# A nanobody interface on an archaeal PUA domain protein

The binding site on this PUA domain-containing protein from Nitrososphaerota poses a mixed chemical problem. Small nonpolar side chains and exposed backbone lie beside a helix bearing tryptophan, glutamate and several arginines, so a binder must cover shallow, greasy surface while accommodating both kinds of charge.

Target: MKFHRLSKSDLRRVCEEFAGLGVGSRVKEGAVLEDEGARLYWLDGLILAQEGGLRFPALDEQANATLLRSMPSLVVDMGAVAKIAGGADVMGPGVVKVRGNFGAGNLVVVRDERHDRALAICRALVDSGSIQPRSRGRVAENIHHPGDRVWRLMERLRELLS

Starting nanobody: EVQLQESGGGLVQAGGSLRLSCAASGSIGILYVMGWYRQAPGKQREVVAVINSGGSTNYVDSVKGRFTISRDNAKNTVYLQMNSLKPEDTAVYYCNVRDAFDISREEWGKGTLVTVSS

This is the structural model for those sequences.
Amino acid sequence: MKFHRLSKSDLRRVCEEFAGLGVGSRVKEGAVLEDEGARLYWLDGLILAQEGGLRFPALDEQANATLLRSMPSLVVDMGAVAKIAGGADVMGPGVVKVRGNFGAGNLVVVRDERHDRALAICRALVDSGSIQPRSRGRVAENIHHPGDRVWRLMERLRELLS
Amino acid sequence: EVQLQESGGGLVQAGGSLRLSCAASGSIGILYVMGWYRQAPGKQREVVAVINSGGSTNYVDSVKGRFTISRDNAKNTVYLQMNSLKPEDTAVYYCNVRDAFDISREEWGKGTLVTVSS
């Protein structure tokens, strides 16, 4: 596990790589924590992950509140909450609402219907227009959830930056 | 408030095994991440293994294949089975519980010492 501050040139490059998530070019400070092909970036308070060829925000509502709320989302019923927060893919019958527009391959945040909490970061397997409440089949792949590798890096990063 | 009680630490020779237990008392809700952390003398505390309320596990590479984390949800207890122990595993082992939705809401146990002699 390796931690270091980003140089000015690396900071610019990393901000460009995350521009699709709305990361601006005016970031002043950055750091990276690396472990076995996973990376967790801290960029002026935002916490962003890179794993398996994917770039996505970490599930940290304090650090990433605005970013996570700006993403399209799948709202799931309370019966699906524990499974999805535990790493399960999203099944159509569990979806009660679709917020925003997205295509297959796009990132979405999965949220519970009662408290609107971010349960997981998922990659859509179908277009948003194909999802009706209680539609059938697997509609999103779980890529980040509480207790996974990225979560472990989030815990370590909090300690290193505190 | 949640309180954590670790047990099972002790002195063991290299190649030996130990099983740590952490019982949680109080209300921790349904959605949480529990785990084992360790701190060797003069070093920073590091994660060893975590398990979420759905049973998904994650391990640091240095313990994969040797350590197994498991949980009894009915008893709110987590276990760490440590096999093939090495002198470098010598540390104080801490139990932790974190809210699945607010990583800053956490509780720590007091720790249990594991000493692995060569």
């Amino acid at each position: 596990m390796k931690f270091h501050r980003l140089s000015k040139s690396d900071l610019r490059r990393v901000c460009e790589e995350f521009a699709g998530l709305g990361v601006g070019s005016r970031v002043k400070e950055g750091a990276v924590l690396e472990d076995e092909g996973a990376r967790l970036y801290w960029l002026d308070g935002l916490i962003l992950a890179q794993e398996g060829g994917l770039r996505f925000p970490a599930l940290d509502e304090q650090a990433n509140a605005t970013l996570l709320r700006s993403m399209p989302s799948l709202v799931v019923d309370m019966g699906a909450v524990a499974k999805i927060a535990g790493g399960a893919d999203v099944m159509g019958p569990g979806v009660v609402k679709v917020r925003g527009n997205f295509g297959a391959g796009n990132l979405v945040v999965v949220r519970d219907e009662r408290h609107d909490r971010a349960l997981a970061i998922c990659r859509a397997l179908v277009d948003s227009g194909s999802i009706q409440p209680r539609s059938r089949g697997r509609v999103a792949e779980n890529i980040h959830h509480p207790g996974d590798r990225v979560w472990r890096l989030m815990e370590r990063l909090r300690e290193l930056l505190s | 408030e949640v309180q954590l009680q670790e047990s099972g630490g002790g002195l063991v020779q290299a190649g030996g095994s130990l099983r740590l237990s952490c019982a949680a008392s109080g209300s921790i809700g349904i959605l949480y991440v529990m785990g084992w952390y360790r701190q060797a003398p003069g070093k920073q505390r590091e994660v060893v293994a975590v398990i979420n309320s759905g049973g998904s596990t994650n391990y640091v590479d240095s313990v994969k294949g040797r350590f197994t984390i498991s949980r009894d949800n009915a008893k709110n207890t987590v276990y760490l089975q440590m096999n093939s122990l090495k002198p470098e595993d010598t540390a104080v082992y801490y139990c932790n519980v974190r809210d699945a939705f607010d990583i800053s809401r956490e509780e720590w146990g007091k720790g249990t010492l594991v000493t692995v002699s060569s």

Numbering is sequential along each chain, with no antibody scheme. All structures and binding outcomes here are computed, not measured. Each round mutates the binder and compares it with the reference, the best design so far.

## CDR3 at the tryptophan helix

Round 1 makes R98K, and its predicted effect on binding is positive. In CDR3, R98 forms a salt bridge with target E155. Lysine keeps that bridge and also lies against target W151, which may explain the gain. This comes despite binder I103 losing target M154 and binder E106 nearing the like charge of E155. The variant becomes the reference.

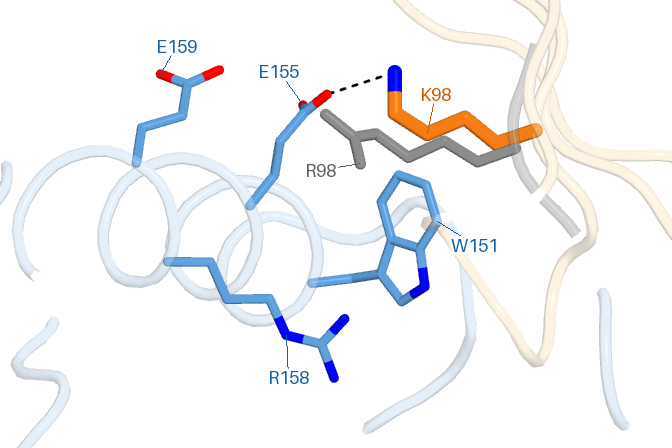
R98K beside target W151, E155, R158 and E159, with the old side chain gray, the new one orange and target residues blue. In every panel, a dashed line is a polar contact in that particular model; only those that persist from model to model count as bonds in the text.

## CDR1 and CDR2 along the target surface

Round 2 makes G54D, and the modelled complex weakens greatly. The CDR2 glycine only grazes target A82 and G86, yet with aspartate no reliable binding arrangement emerges. The spot may lack room for a side chain, or the loop may need glycine's flexibility.

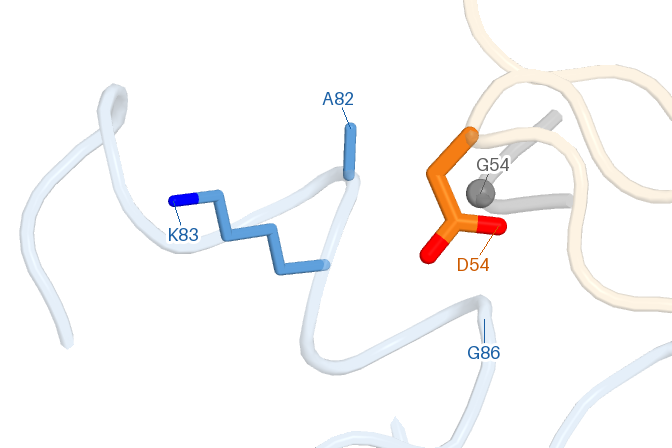
G54D with target A82, K83 and G86.

Round 3 tests L31F, and the reference is predicted to bind better than the variant. Leucine and phenylalanine at this CDR1 position both rest on target V81 and A82, so the contacts do not explain the loss.

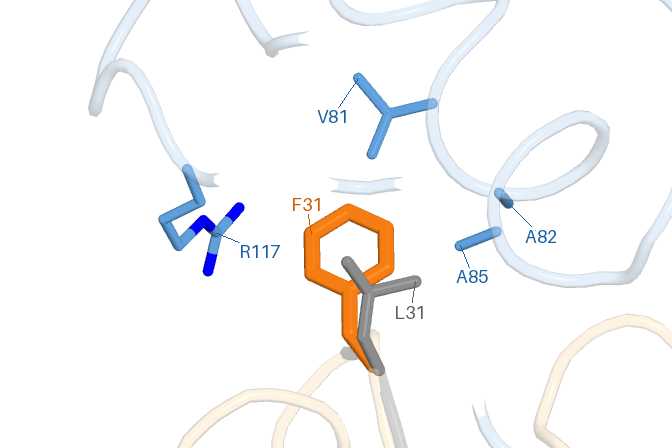
L31F with target V81, A82, A85 and R117.

In round 4, the computed effect of N58S is neutral. Like asparagine, serine at this CDR2 position touches target D148 and hydrogen-bonds to R152, suggesting that either small polar group serves. The reference keeps N58.

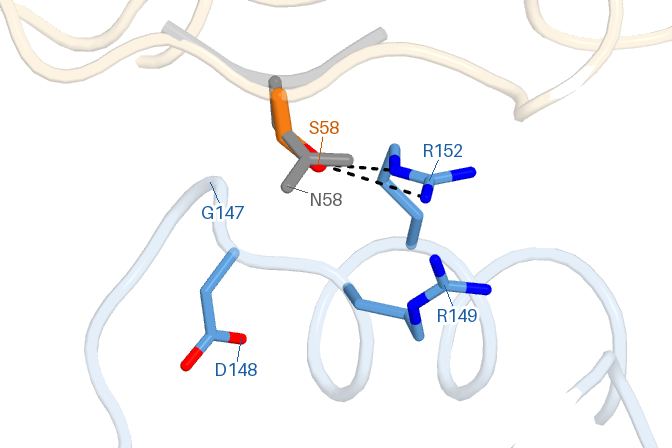
N58S with target G147, D148, R149 and R152.

Round 5 combines L31F, G54D and N58S, and the predicted complex weakens sharply. The binder no longer settles convincingly against target V81, A82 and R152. G54D does as much alone, making it the likeliest cause.

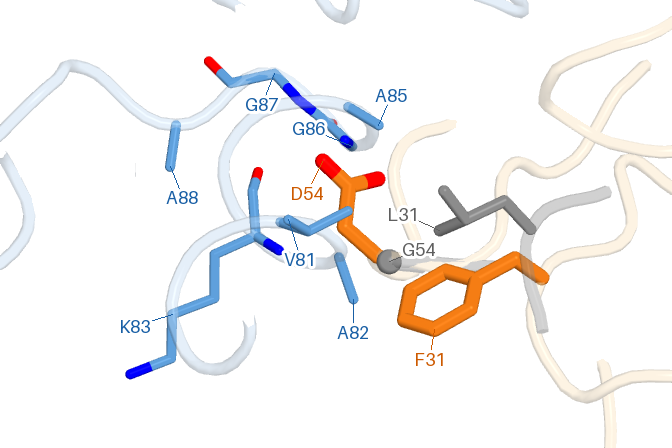
L31F and G54D, with the variant laid onto the earlier design's pose, near target V81, A82, K83, A85, G86, G87 and A88.

## Nonpolar contacts and their neighbors

Round 6 brings V33L, F101I and I103L, and the reference is by far the better predicted binder. In the reference, V33 of CDR1 covers target P146, G147 and W151. In CDR3, F101 meets target R117, A118 and L119, while I103 meets W151, E155 and R158. The variant's placement is uncertain although all three remain hydrophobic, so shape probably matters, but no single mutation can be blamed.

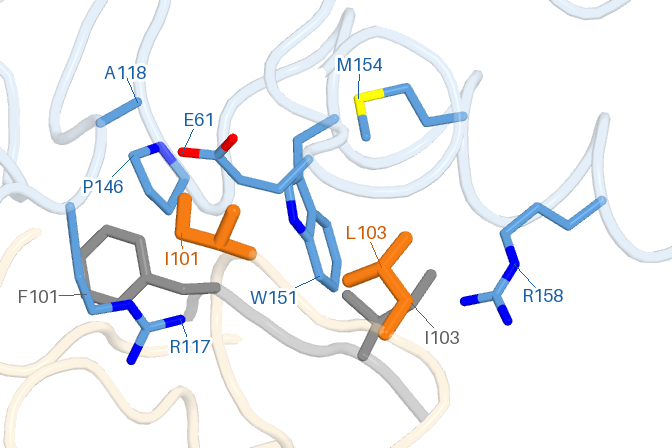
F101I and I103L with target E61, R117, A118, P146, W151, M154 and R158.

In round 7, the predicted effect of F101W is negative. Tryptophan keeps target R117 and hydrogen-bonds to the A118 backbone, but gives up phenylalanine's snug contact with A118 and L119. Binder L31 shifts from target A82 to A85, N52 bonds to the A85 backbone, and S56 meets G86. The larger ring seems to nudge the interface, and the new bonds apparently do not repay the lost nonpolar fit.

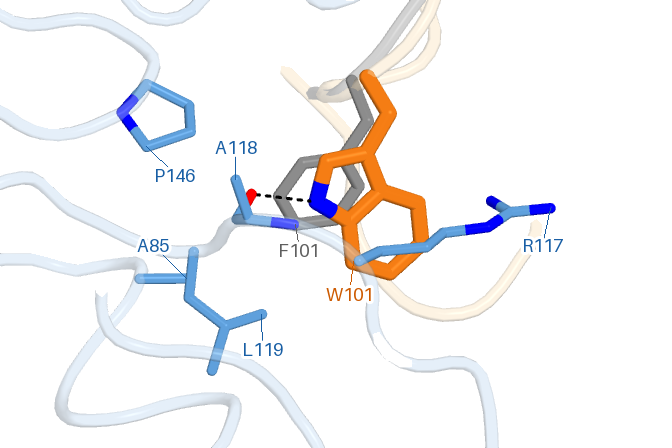
F101W with target A85, R117, A118, L119 and P146.

Round 8 introduces L31Q, S56T and Y59L, and the modelled complex weakens. Q31 still meets target V81 and A82, though a polar amide probably suits them less well. In CDR2, T56 bonds to the backbone of target G86, which serine only brushes, and position 59 stays marginal to R152. Binder F101 gains target A85, while I103 loses E155. The individual contributions cannot be separated.

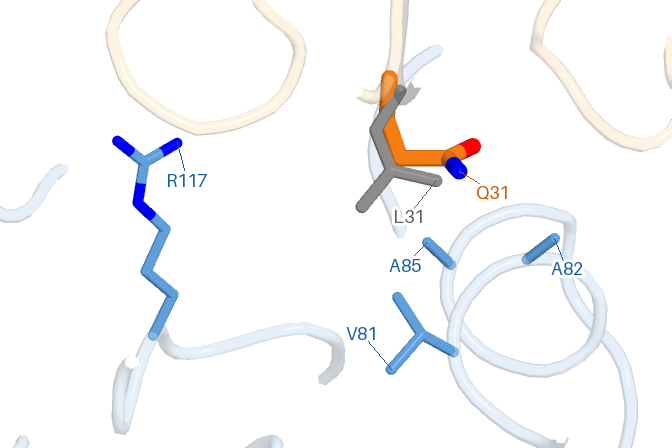
L31Q with target V81, A82, A85 and R117.

Round 9 tests V33T, N58Y and I103Y, and the predictions strongly favor the reference. The variant has no dependable docking model. Threonine adds polarity where valine covers target P146 and W151, and the tyrosines add bulk at positions facing R152 and W151. Any of these could be responsible.

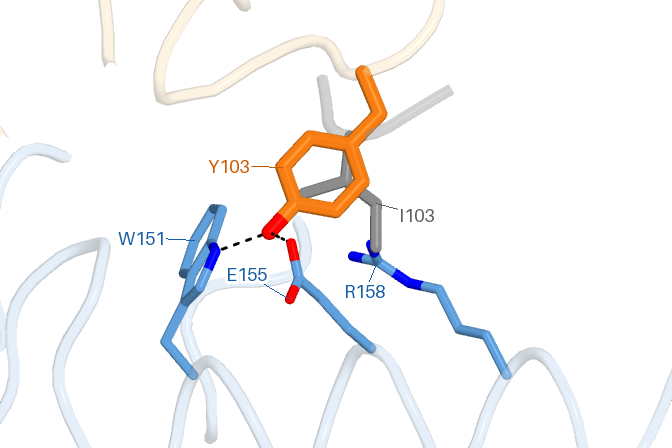
I103Y with target W151, E155 and R158.

In round 10, L31Y, V50F and N58D have a strongly negative computed effect. The binder's position becomes uncertain, leaving no new contacts to read. Replacing V50 of CDR2 with a ring might crowd target G147 and R152. D58 could pair with R152, but would also face the acidic D148, and Y31 brings a hydroxyl toward the nonpolar V81 and A82.

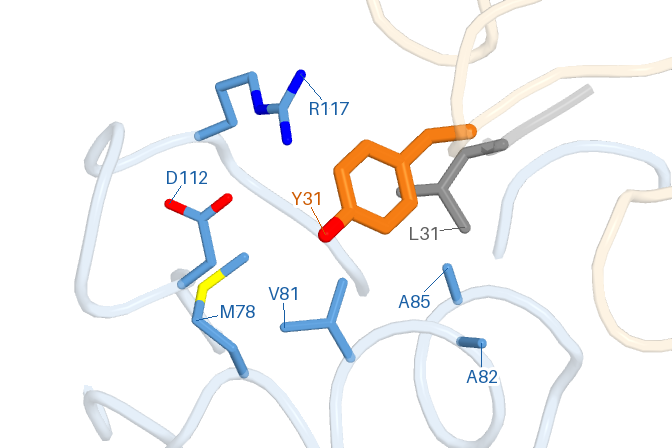
L31Y with target M78, V81, A82, A85, D112 and R117.

Round 11 makes G54L, D99E and I103Y, and the predicted complex weakens severely, again without a trustworthy arrangement. D99 of CDR3 only skims target W151 in the reference. Losing G54 fits round 2, but I103Y also appears in round 9, so the cause stays open.

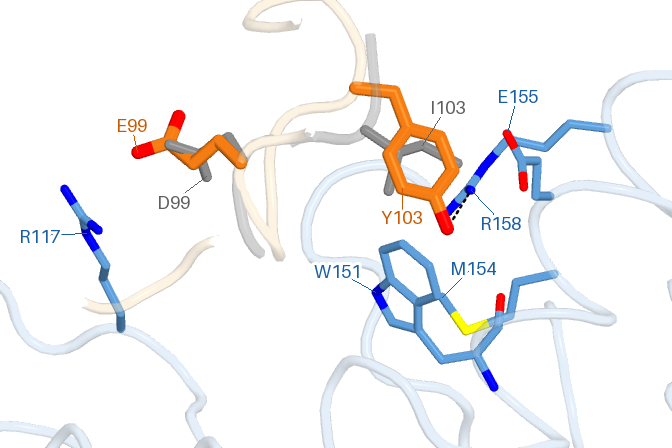
I103Y and D99E with target R117, W151, M154, E155 and R158.

## Between CDR1 and CDR3

Round 12 combines I30E, L31F and I103P, and the variant is predicted to bind far better than the reference. Position 30 in CDR1 has no lasting target contact before or after. F31 keeps target V81 and A82 and now reaches R117, while binder F101 gains A85. P103 retains only W151, giving up E155 and R158, and K98 keeps its salt bridge but lies less closely against E155.

Proline may stiffen CDR3, and the F31 ring may benefit from lying against arginine. Since L31F alone is unfavorable, its setting appears to matter, and no one mutation earns the credit. All three carry forward in the new reference.

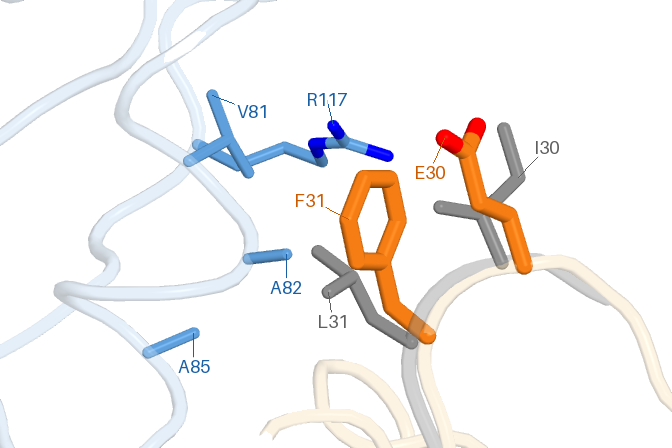
L31F and I30E with target V81, A82, A85 and R117.

In round 13, the modelled effect of F31L, V50H and D99M is strongly negative. Leucine keeps target V81 and A82 but loses R117. H50 stays on R152 and trades G147 for W151, while M99, like aspartate, hardly reaches W151. Binder S56 gains a hydrogen bond to target H145, and F101 gains P146. The lost R117 contact or the bulkier residue at 50 could explain the decline.

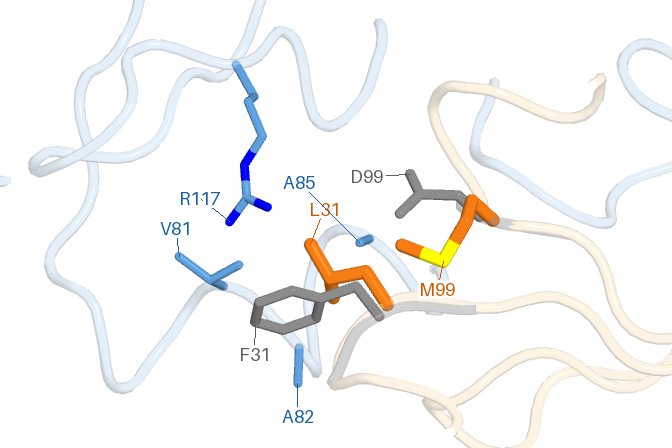
F31L and D99M with target V81, A82, A85 and R117.

Round 14 makes N58L, A100L and F101L, and the computed complex weakens greatly, with no credible placement. Leucine cannot supply N58's side-chain hydrogen bond to target R152. It also adds bulk where A100 of CDR3 meets P146, and removes the F101 ring from A85, R117 and L119. Each is a plausible cost.

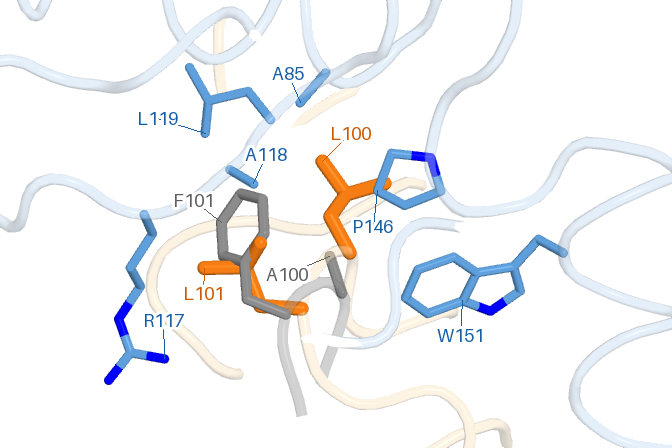
F101L and A100L with target A85, R117, A118, L119, P146 and W151.

Round 15 tests K98R, and the reference is much the better predicted binder. Arginine keeps the salt bridge to target E155 but loses W151. In CDR2, V50 and N58 lose close contact with target R152, and N52 loses its bond to the G86 backbone. As in round 1, charge alone seems insufficient, and lysine's slimmer shape may let the whole interface seat better.

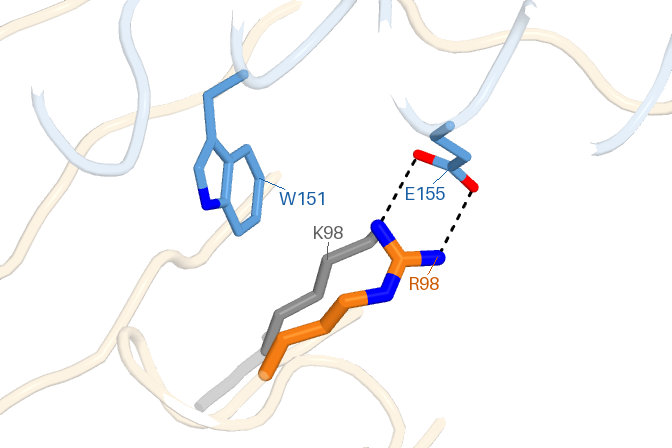
K98R with target W151 and E155.

## What the target asks of a binder

The best design comes from round 12 and carries I30E, L31F, R98K and I103P. Its interface is modelled with confidence, and it is predicted to bind far better than the start.

Final nanobody: EVQLQESGGGLVQAGGSLRLSCAASGSIGEFYVMGWYRQAPGKQREVVAVINSGGSTNYVDSVKGRFTISRDNAKNTVYLQMNSLKPEDTAVYYCNVKDAFDPSREEWGKGTLVTVSS

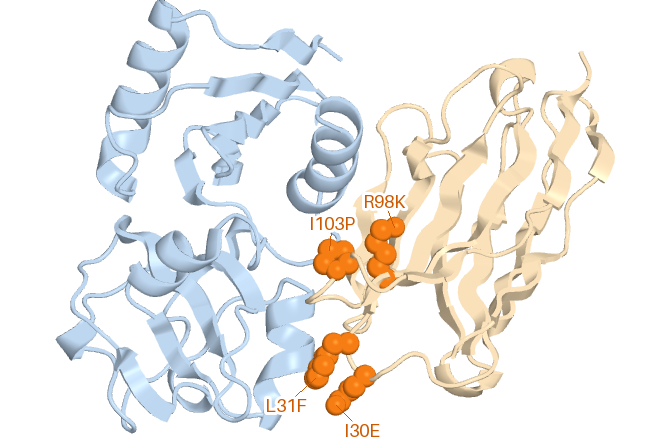
The whole final complex, with the target pale blue, the binder pale orange and side chains that differ from the start as orange spheres.

The predictions favor lysine at binder position 98, pairing with target E155 while touching W151, and phenylalanine at 101, against target A85, R117 and L119. Phenylalanine at 31, covering V81, A82 and R117, is favored in the company of E30 and P103.

Compact binder residues V33, V50 and A100 cover the target's P146 and G147, though none is varied alone. Asparagine or serine at 58 hydrogen-bonds to target R152. Binder N52 bonds to the backbone of target G86 and P146, and framework Y37 and Q44 bond to E155 and R156.

The predictions argue for keeping glycine at 54 and avoiding arginine at 98 and tryptophan at 101. More tentatively, they discourage extra bulk at 50 and 100 and tyrosine at 103. Extra hydrogen bonds do not reliably help, and close nonpolar fit around the salt bridge appears to count for more.